Designing a minibinder against a Bacillales HAD family hydrolase

The target is a HAD family hydrolase from Bacillales: MIKTAIFDFDGTIVESAQLVFDLFNSFADKYKYTRMPQDQSDYIRTITFKERFKKFNVPLVKIPMLTIDIVKKYKEAIPYLEPVEDIQSVLQTLKESGFKLILLSANSKENIEQFLQLNQMEYFDEILTSHRFFGRHLTLNNYIKKEKVARENVIFIGDEHRDIIACRKSNIKIISVTWGYDFEELLSQANPDFIVSKPVEIIDAIQEANR

The starting binder is: SLKELIRKAILDVKETGDYKESLEKVVKEIKKEVREKYPNASEKDIEEFLKDMTIYLSILLNFIGMLGLDEKEIEEVVKDLHKEIEEFAKAEFG

The two are predicted to dock like this:
Amino acid sequence: MIKTAIFDFDGTIVESAQLVFDLFNSFADKYKYTRMPQDQSDYIRTITFKERFKKFNVPLVKIPMLTIDIVKKYKEAIPYLEPVEDIQSVLQTLKESGFKLILLSANSKENIEQFLQLNQMEYFDEILTSHRFFGRHLTLNNYIKKEKVARENVIFIGDEHRDIIACRKSNIKIISVTWGYDFEELLSQANPDFIVSKPVEIIDAIQEANR
Amino acid sequence: SLKELIRKAILDVKETGDYKESLEKVVKEIKKEVREKYPNASEKDIEEFLKDMTIYLSILLNFIGMLGLDEKEIEEVVKDLHKEIEEFAKAEFG
Repeated sequence: MIKTAIFDFDGTIVESAQLVFDLFNSFADKYKYTRMPQDQSDYIRTITFKERFKKFNVPLVKIPMLTIDIVKKYKEAIPYLEPVEDIQSVLQTLKESGFKLILLSANSKENIEQFLQLNQMEYFDEILTSHRFFGRHLTLNNYIKKEKVARENVIFIGDEHRDIIACRKSNIKIISVTWGYDFEELLSQANPDFIVSKPVEIIDAIQEANR
Repeated sequence: SLKELIRKAILDVKETGDYKESLEKVVKEIKKEVREKYPNASEKDIEEFLKDMTIYLSILLNFIGMLGLDEKEIEEVVKDLHKEIEEFAKAEFG
């Protein structure tokens, strides 16, 4: 029985896709890559990270410092970010049903805690932050080993294609949400266990997975 | 050599996803090369630099593991990463 739900933060819980797009572009001169044009944003959200980085000439070795810069700048925008519509009621319903709720994010713990406090969304039993921007499967595996949780009792909820890849490597079910950064066209290519377009459908997907 | 240890770490993340041992060897080799090239660097400054390098390398290796790089792309990353590490050391101790 699934009893643990692990959520991504940006794009899943927080309407931050445009902020992250803007922050990425704001560092293009510093790291000498091509800005992603706003009029191509829809197309960009249908291709993989590897395809994006190749298209815009992003130097792979610069990605760690870029990630650090983005996280630092993100802090300034937290008071202006909104939670995803209806996500609070989903979190409350799961909590009242006895679920353990975990956040897993490459964002800083400080940023996440500030956002959750400002929006009165303190539903999460743990906040797992990766010092590794793309190391989701290792963070998931370490958590599972530490807590001795059976992988079949865990479900992940995320908005990006890379979340599906990480969950596959970790042998964890995933609900992919279409309201975040990656569009359904890209998400469906990785064959997630569920694709949902409204937060309430997360509950339906978990119920289906538990049948 | 540092390049060979970098290559091993990239291959480990690609093949198994577990690069902890190979990352530790890369960091140890960076420490050795920094001490040889910058003999006046303090032990405290070297240890802080290595902490930052470990975070940087962890982020990069995890990202690389998700990309499915081929052999040509791996060799390009090995060369670029070696150069980047040398530039970080120059900025810190040069």

Every complex described here is a computed model, and every outcome is a prediction from those models rather than a measurement.

1. What happens when Y19F removes the hydroxyl from a tyrosine in a binder loop? The design ranks better and becomes the best design so far. Tyr19 rests against the target's Leu138, whereas Phe19 only grazes the target's Phe133. Elsewhere, binder Leu67 and Leu69 pick up target Phe49 and Lys50, respectively, while binder Phe63 leaves target Phe134. The benefit may come from this wider adjustment, since the new ring makes little contact itself.

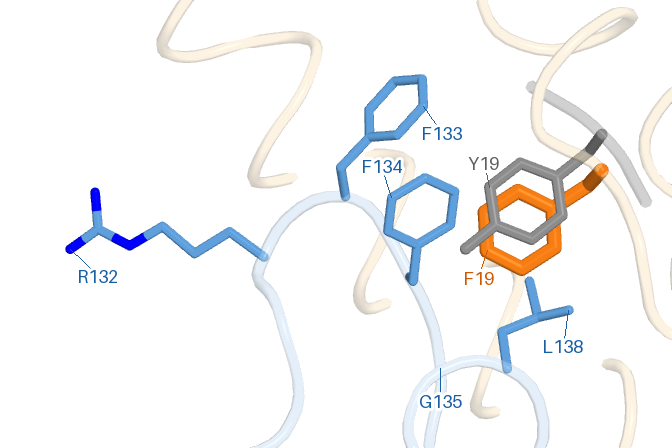
Y19F with target Arg132 to Gly135 and Leu138, showing the old side chain in gray, the new one in orange and target residues in blue. Throughout, dashed lines are the polar contacts of just the one model drawn; only those that persist from model to model count as bonds in the text.

2. Does reversing a charge in the binder's second helix with E24K matter? Computed binding stays about the same, and the mutation is not kept. Neither glutamate nor lysine makes lasting contact with the target, which probably explains the indifference.

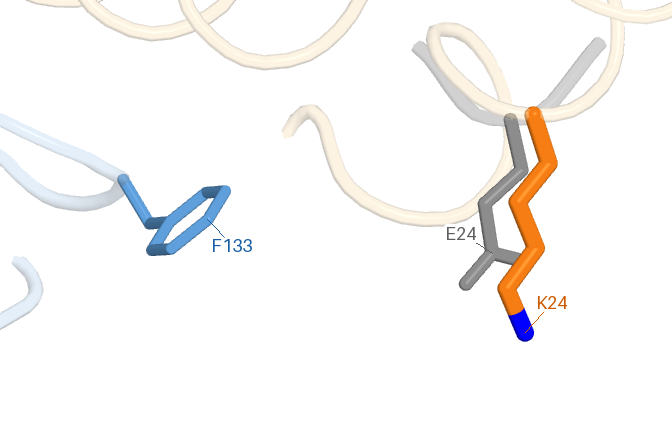
E24K, shown with target Phe133.

3. How do S58F and N62T fare together in the third helix? The pair ranks worse and is dropped. Binder Ser58 lies against target Phe133, but the much larger Phe58 finds no stable partner, and position 62 moves from target Gly135 to Phe134. Losses nearby include the backbone hydrogen bond from binder Gly65 to target Lys169. Added bulk or branching may unsettle this helix, though neither mutation can be blamed separately.

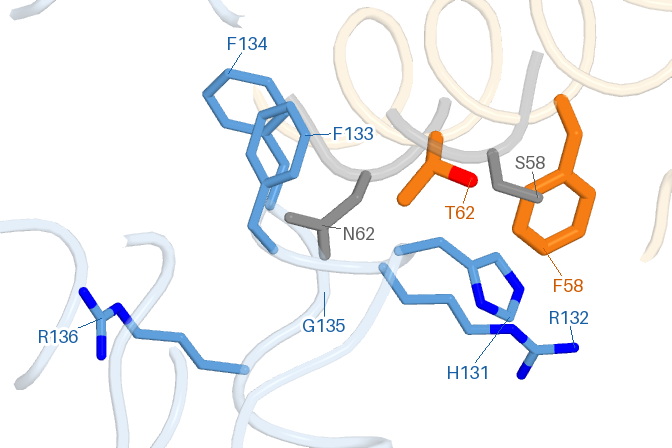
S58F and N62T with the target stretch from His131 to Arg136.

4. What if L67R puts a charge in the loop after the third helix while E73D shortens an acid in the fourth? The calculation strongly disfavors the pair, so it is discarded. In the best design so far, Leu67 nestles among target Phe49, Lys50 and Leu60, and Glu73 forms salt bridges with target Lys50 and Lys54. The variant cannot be placed reliably on the target. Arginine plausibly suits neither the greasy patch nor the positive charges beside it.

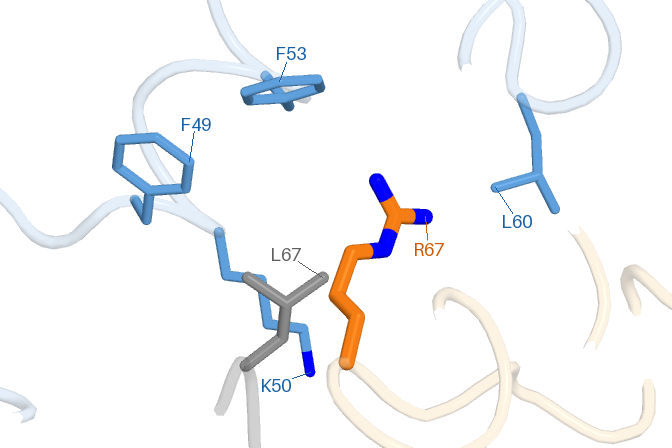
L67R with target Phe49, Lys50, Phe53 and Leu60.

5. What does L81E, an acid in place of a leucine in the fourth helix, do? Computed binding falls sharply, and leucine stays. Both side chains touch target Val61, but glutamate brings a charge against a nonpolar group, probably giving up water without compensation. Binder Tyr56 also loses its packing against that valine, and binder Gly65 its hydrogen bond to target Lys169.

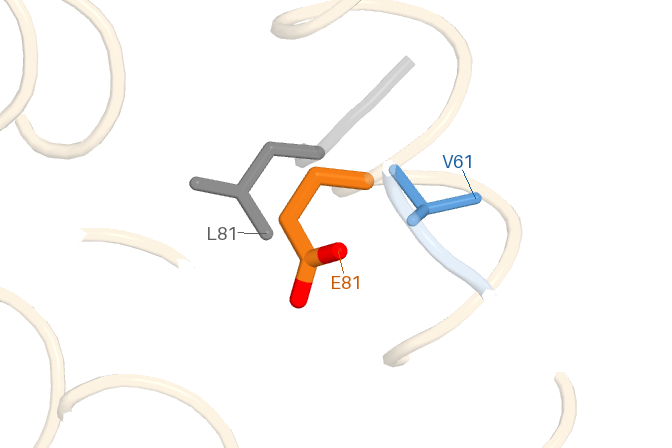
L81E beside target Val61.

6. How does the third helix respond when F63V trades a ring for a small branched side chain? The mutation is predicted to be harmless but no real help, and is not carried forward. Binder Phe63 reaches target Phe49, Phe53 and Ile63, while valine retains only the isoleucine. New contacts may offset the loss: binder Phe19 settles against target Phe133 and Phe134, and binder Ser58 against target Arg132.

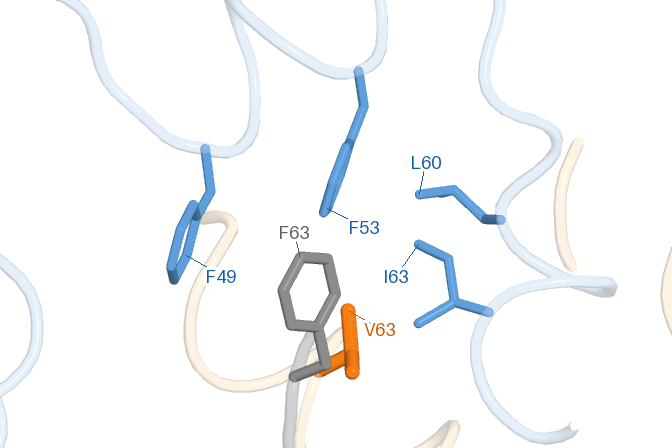
F63V with target Phe49, Phe53, Leu60 and Ile63.

7. Does L60I, a swap between isomers in the same helix, make a difference? It ranks worse, so leucine remains. The binder's Leu60 touches target Val61 and Pro64. Isoleucine keeps the proline contact but exchanges Val61 for the target's own Leu60. Branching closer to the backbone may fit this surface less well, even though both side chains are hydrophobic.

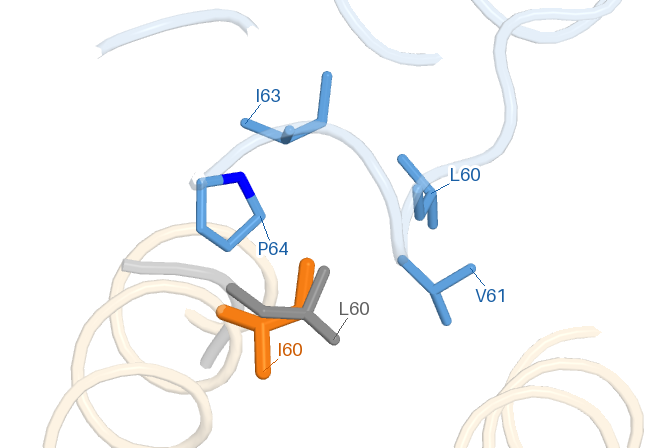
L60I with target Leu60, Val61, Ile63 and Pro64.

8. What comes of pairing M66F, at the end of the third helix, with G68D in the following loop? Computed binding goes up, and both mutations join the best design so far. Phe66 lies against target Arg162 as methionine does, and Asp68 preserves the backbone hydrogen bond to target Lys50. Binder Thr16 also gains a backbone hydrogen bond to target His137. An aromatic face suits arginine and an acid suits a lysine-bearing surface, so either mutation could contribute.

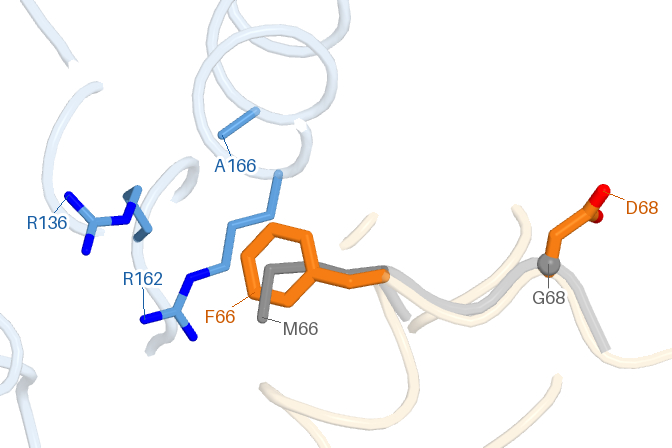
M66F and G68D with target Arg136, Arg162 and Ala166.

9. What happens when F63V returns alongside E73Y? The combination is predicted to be very harmful and is set aside. Val63 again gives up target Phe49 and Phe53, while Tyr73 abandons the salt bridges to target Lys50 and Lys54 to lean on target Leu60. Because F63V alone is tolerated, the lost charge pairing is the likelier cause, although that earlier trial used a slightly different binder.

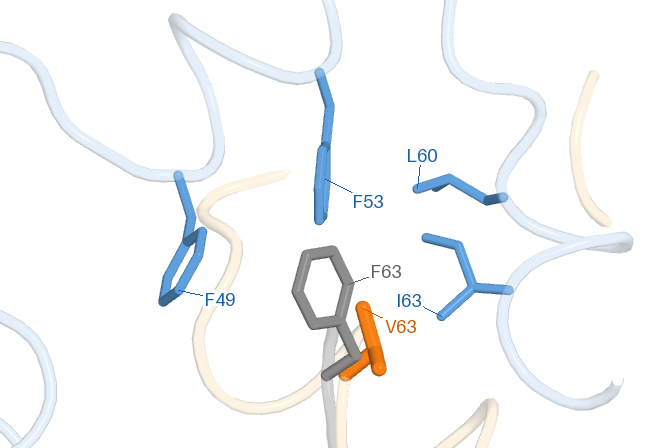
F63V, from the pair with E73Y, with target Phe49, Phe53, Leu60 and Ile63.

10. How do T16D in the first helix and L69V in the loop before the fourth affect the design? Together they are computed to be unfavorable, and neither is kept. Asp16 loses the backbone hydrogen bond that threonine makes to target His137, while position 69 only brushes target Lys50 with either side chain. The binder also shifts, bringing its Ile55 and Ile59 against target His131. Those new contacts apparently do not make up for what is lost.

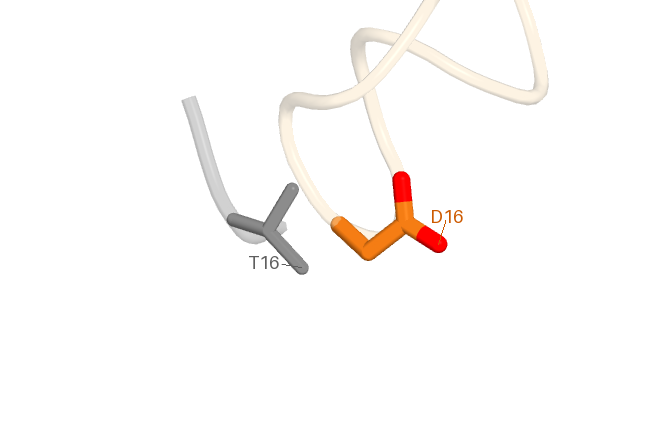
T16D, with no target residue near enough to be drawn.

11. What is the effect of I55M, a longer and more flexible side chain in the third helix? The ranking is essentially unchanged, and isoleucine stays. Binder Ile55 has no consistent partner, whereas methionine reaches target Ile68. An added contact does not necessarily raise predicted binding.

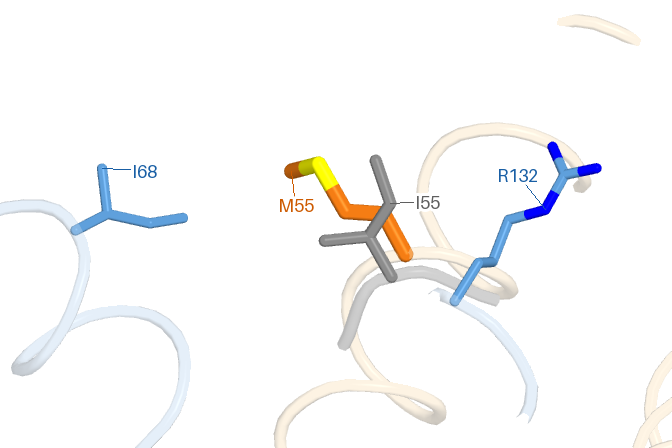
I55M with target Ile68 and Arg132.

12. What about L67P combined with E73D? Computed binding goes down, and the pair is dropped. Where binder Leu67 covers target Phe49, Lys50 and Leu60, proline merely skims the lysine. Asp73 keeps a salt bridge to target Lys50 but loses the one to Lys54. Reduced nonpolar coverage and shorter reach could both play a part.

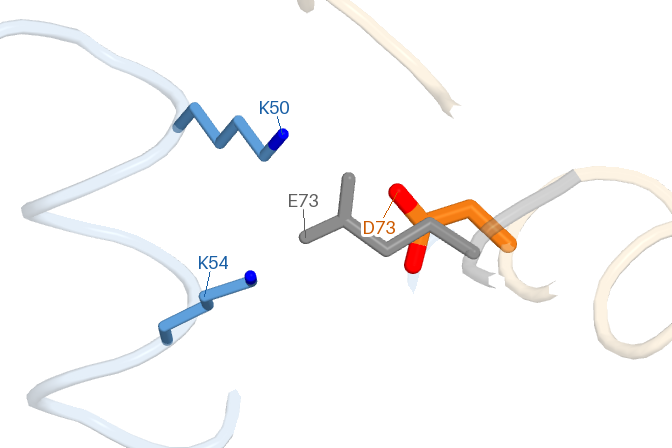
E73D with target Lys50 and Lys54.

13. What follows when F63Y and G65E add polar groups to the third helix? The calculation favors the pair, making this the best design so far. Tyr63 gives up target Phe49 but stays against Phe53 and Ile63, and adds a hydrogen bond to target Thr67. Glu65 replaces glycine's backbone bond to target Lys169 with packing against target Gly135 and hydrogen bonds to His137 and the backbone of Arg136. Both new polar groups find partners, which may explain the gain, but their shares cannot be separated.

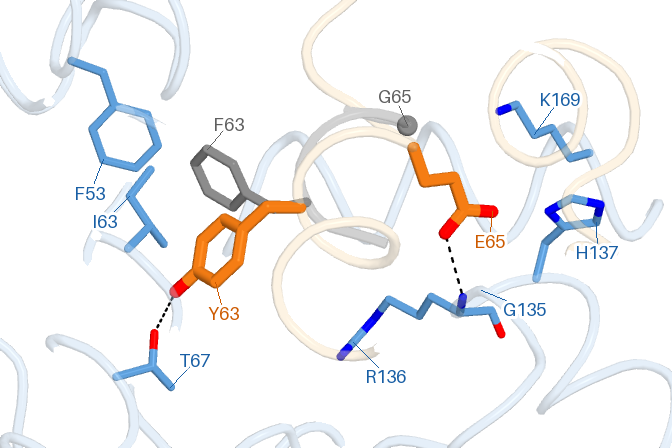
F63Y and G65E with target Phe53, Ile63, Thr67, Gly135 to His137 and Lys169.

14. Does it matter if F66L replaces an aromatic side chain with an aliphatic one? The variant ranks worse, and phenylalanine is retained. Both residues touch target Arg162, and binder Glu65 even gains a backbone hydrogen bond to target Lys169. The contacts alone do not explain the decline, though a flat ring may suit arginine's planar charged group better.

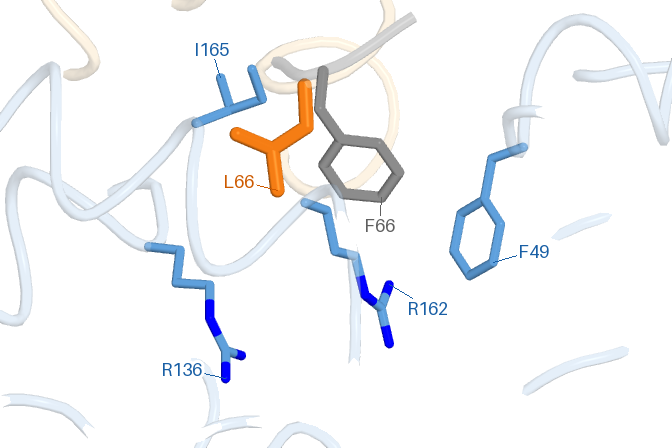
F66L with target Phe49, Arg136, Arg162 and Ile165.

15. What does trimming a side chain in the fourth helix with E84A do? It is computed to be roughly neutral and is not adopted. Binder Glu84 rests against target Val61 and Lys62 and forms a salt bridge with the lysine, while alanine scarcely reaches the valine. This bridge seems to add little, perhaps because water solvates the separate charges about as well.

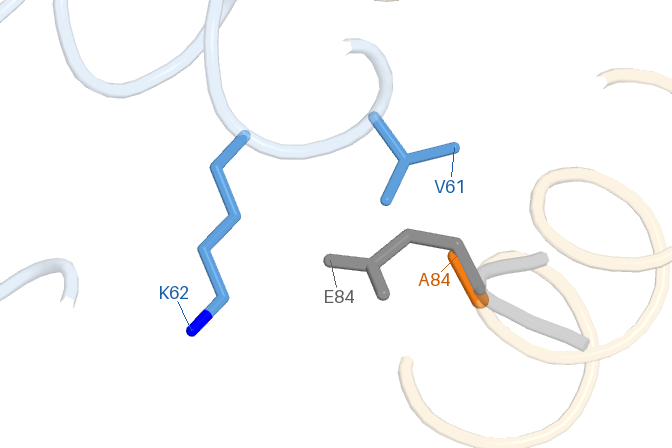
E84A with target Val61 and Lys62.

16. How does the binder fare with the basic residues of L67K and E73R? It ranks far worse, and both mutations are discarded. Binder Leu67 sits among target Phe49, Lys50, Phe53 and Leu60, and binder Glu73 pairs with that same lysine. The variant yields no dependable bound arrangement. Charging a hydrophobic contact while turning an attraction into a repulsion is a likely reason.

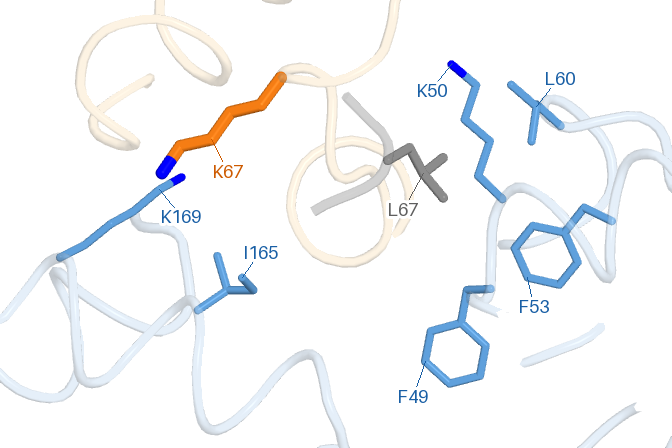
L67K laid onto the earlier design's pose, with target Phe49, Lys50, Phe53, Leu60, Ile165 and Lys169.

The best design overall comes from trial 13. It carries Y19F, F63Y, G65E, M66F and G68D, ranks far better than the start, and has a confidently predicted interface.

Its sequence is: SLKELIRKAILDVKETGDFKESLEKVVKEIKKEVREKYPNASEKDIEEFLKDMTIYLSILLNYIEFLDLDEKEIEEVVKDLHKEIEEFAKAEFG

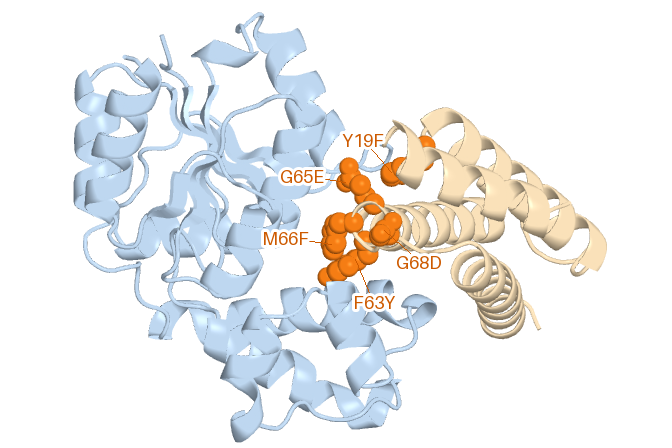
The final complex, with the target in pale blue, the binder in pale orange and side chains that differ from the start as orange spheres.

What does this target want from a binder? The predictions favor nonpolar coverage of its helical surface: binder Leu67 against target Phe49, Phe53 and Leu60, binder Leu81 against target Val61, and binder Leu60 against target Pro64. Binder Tyr56 and Ile59 extend that coverage, though neither is varied here. Beside it, glutamate is the favored residue at binder position 73, facing target Lys50.

The predictions also favor phenylalanine at binder position 19, by the target's Arg132 to Phe134 loop, and at 66, against target Arg162. Binder Tyr63 and Glu65 are favored as a pair, supplying hydrogen bonds to target Thr67, Arg136 and His137. Binder positions 24, 55 and 84 tolerate the mutations tried.

The calculation most strongly disfavors an acid at binder position 81 and the paired mutations that put a positive charge at 67 or remove the acid at 73. It also disfavors isoleucine at 60 and leucine at 66, suggesting that shape matters here as well as hydrophobicity.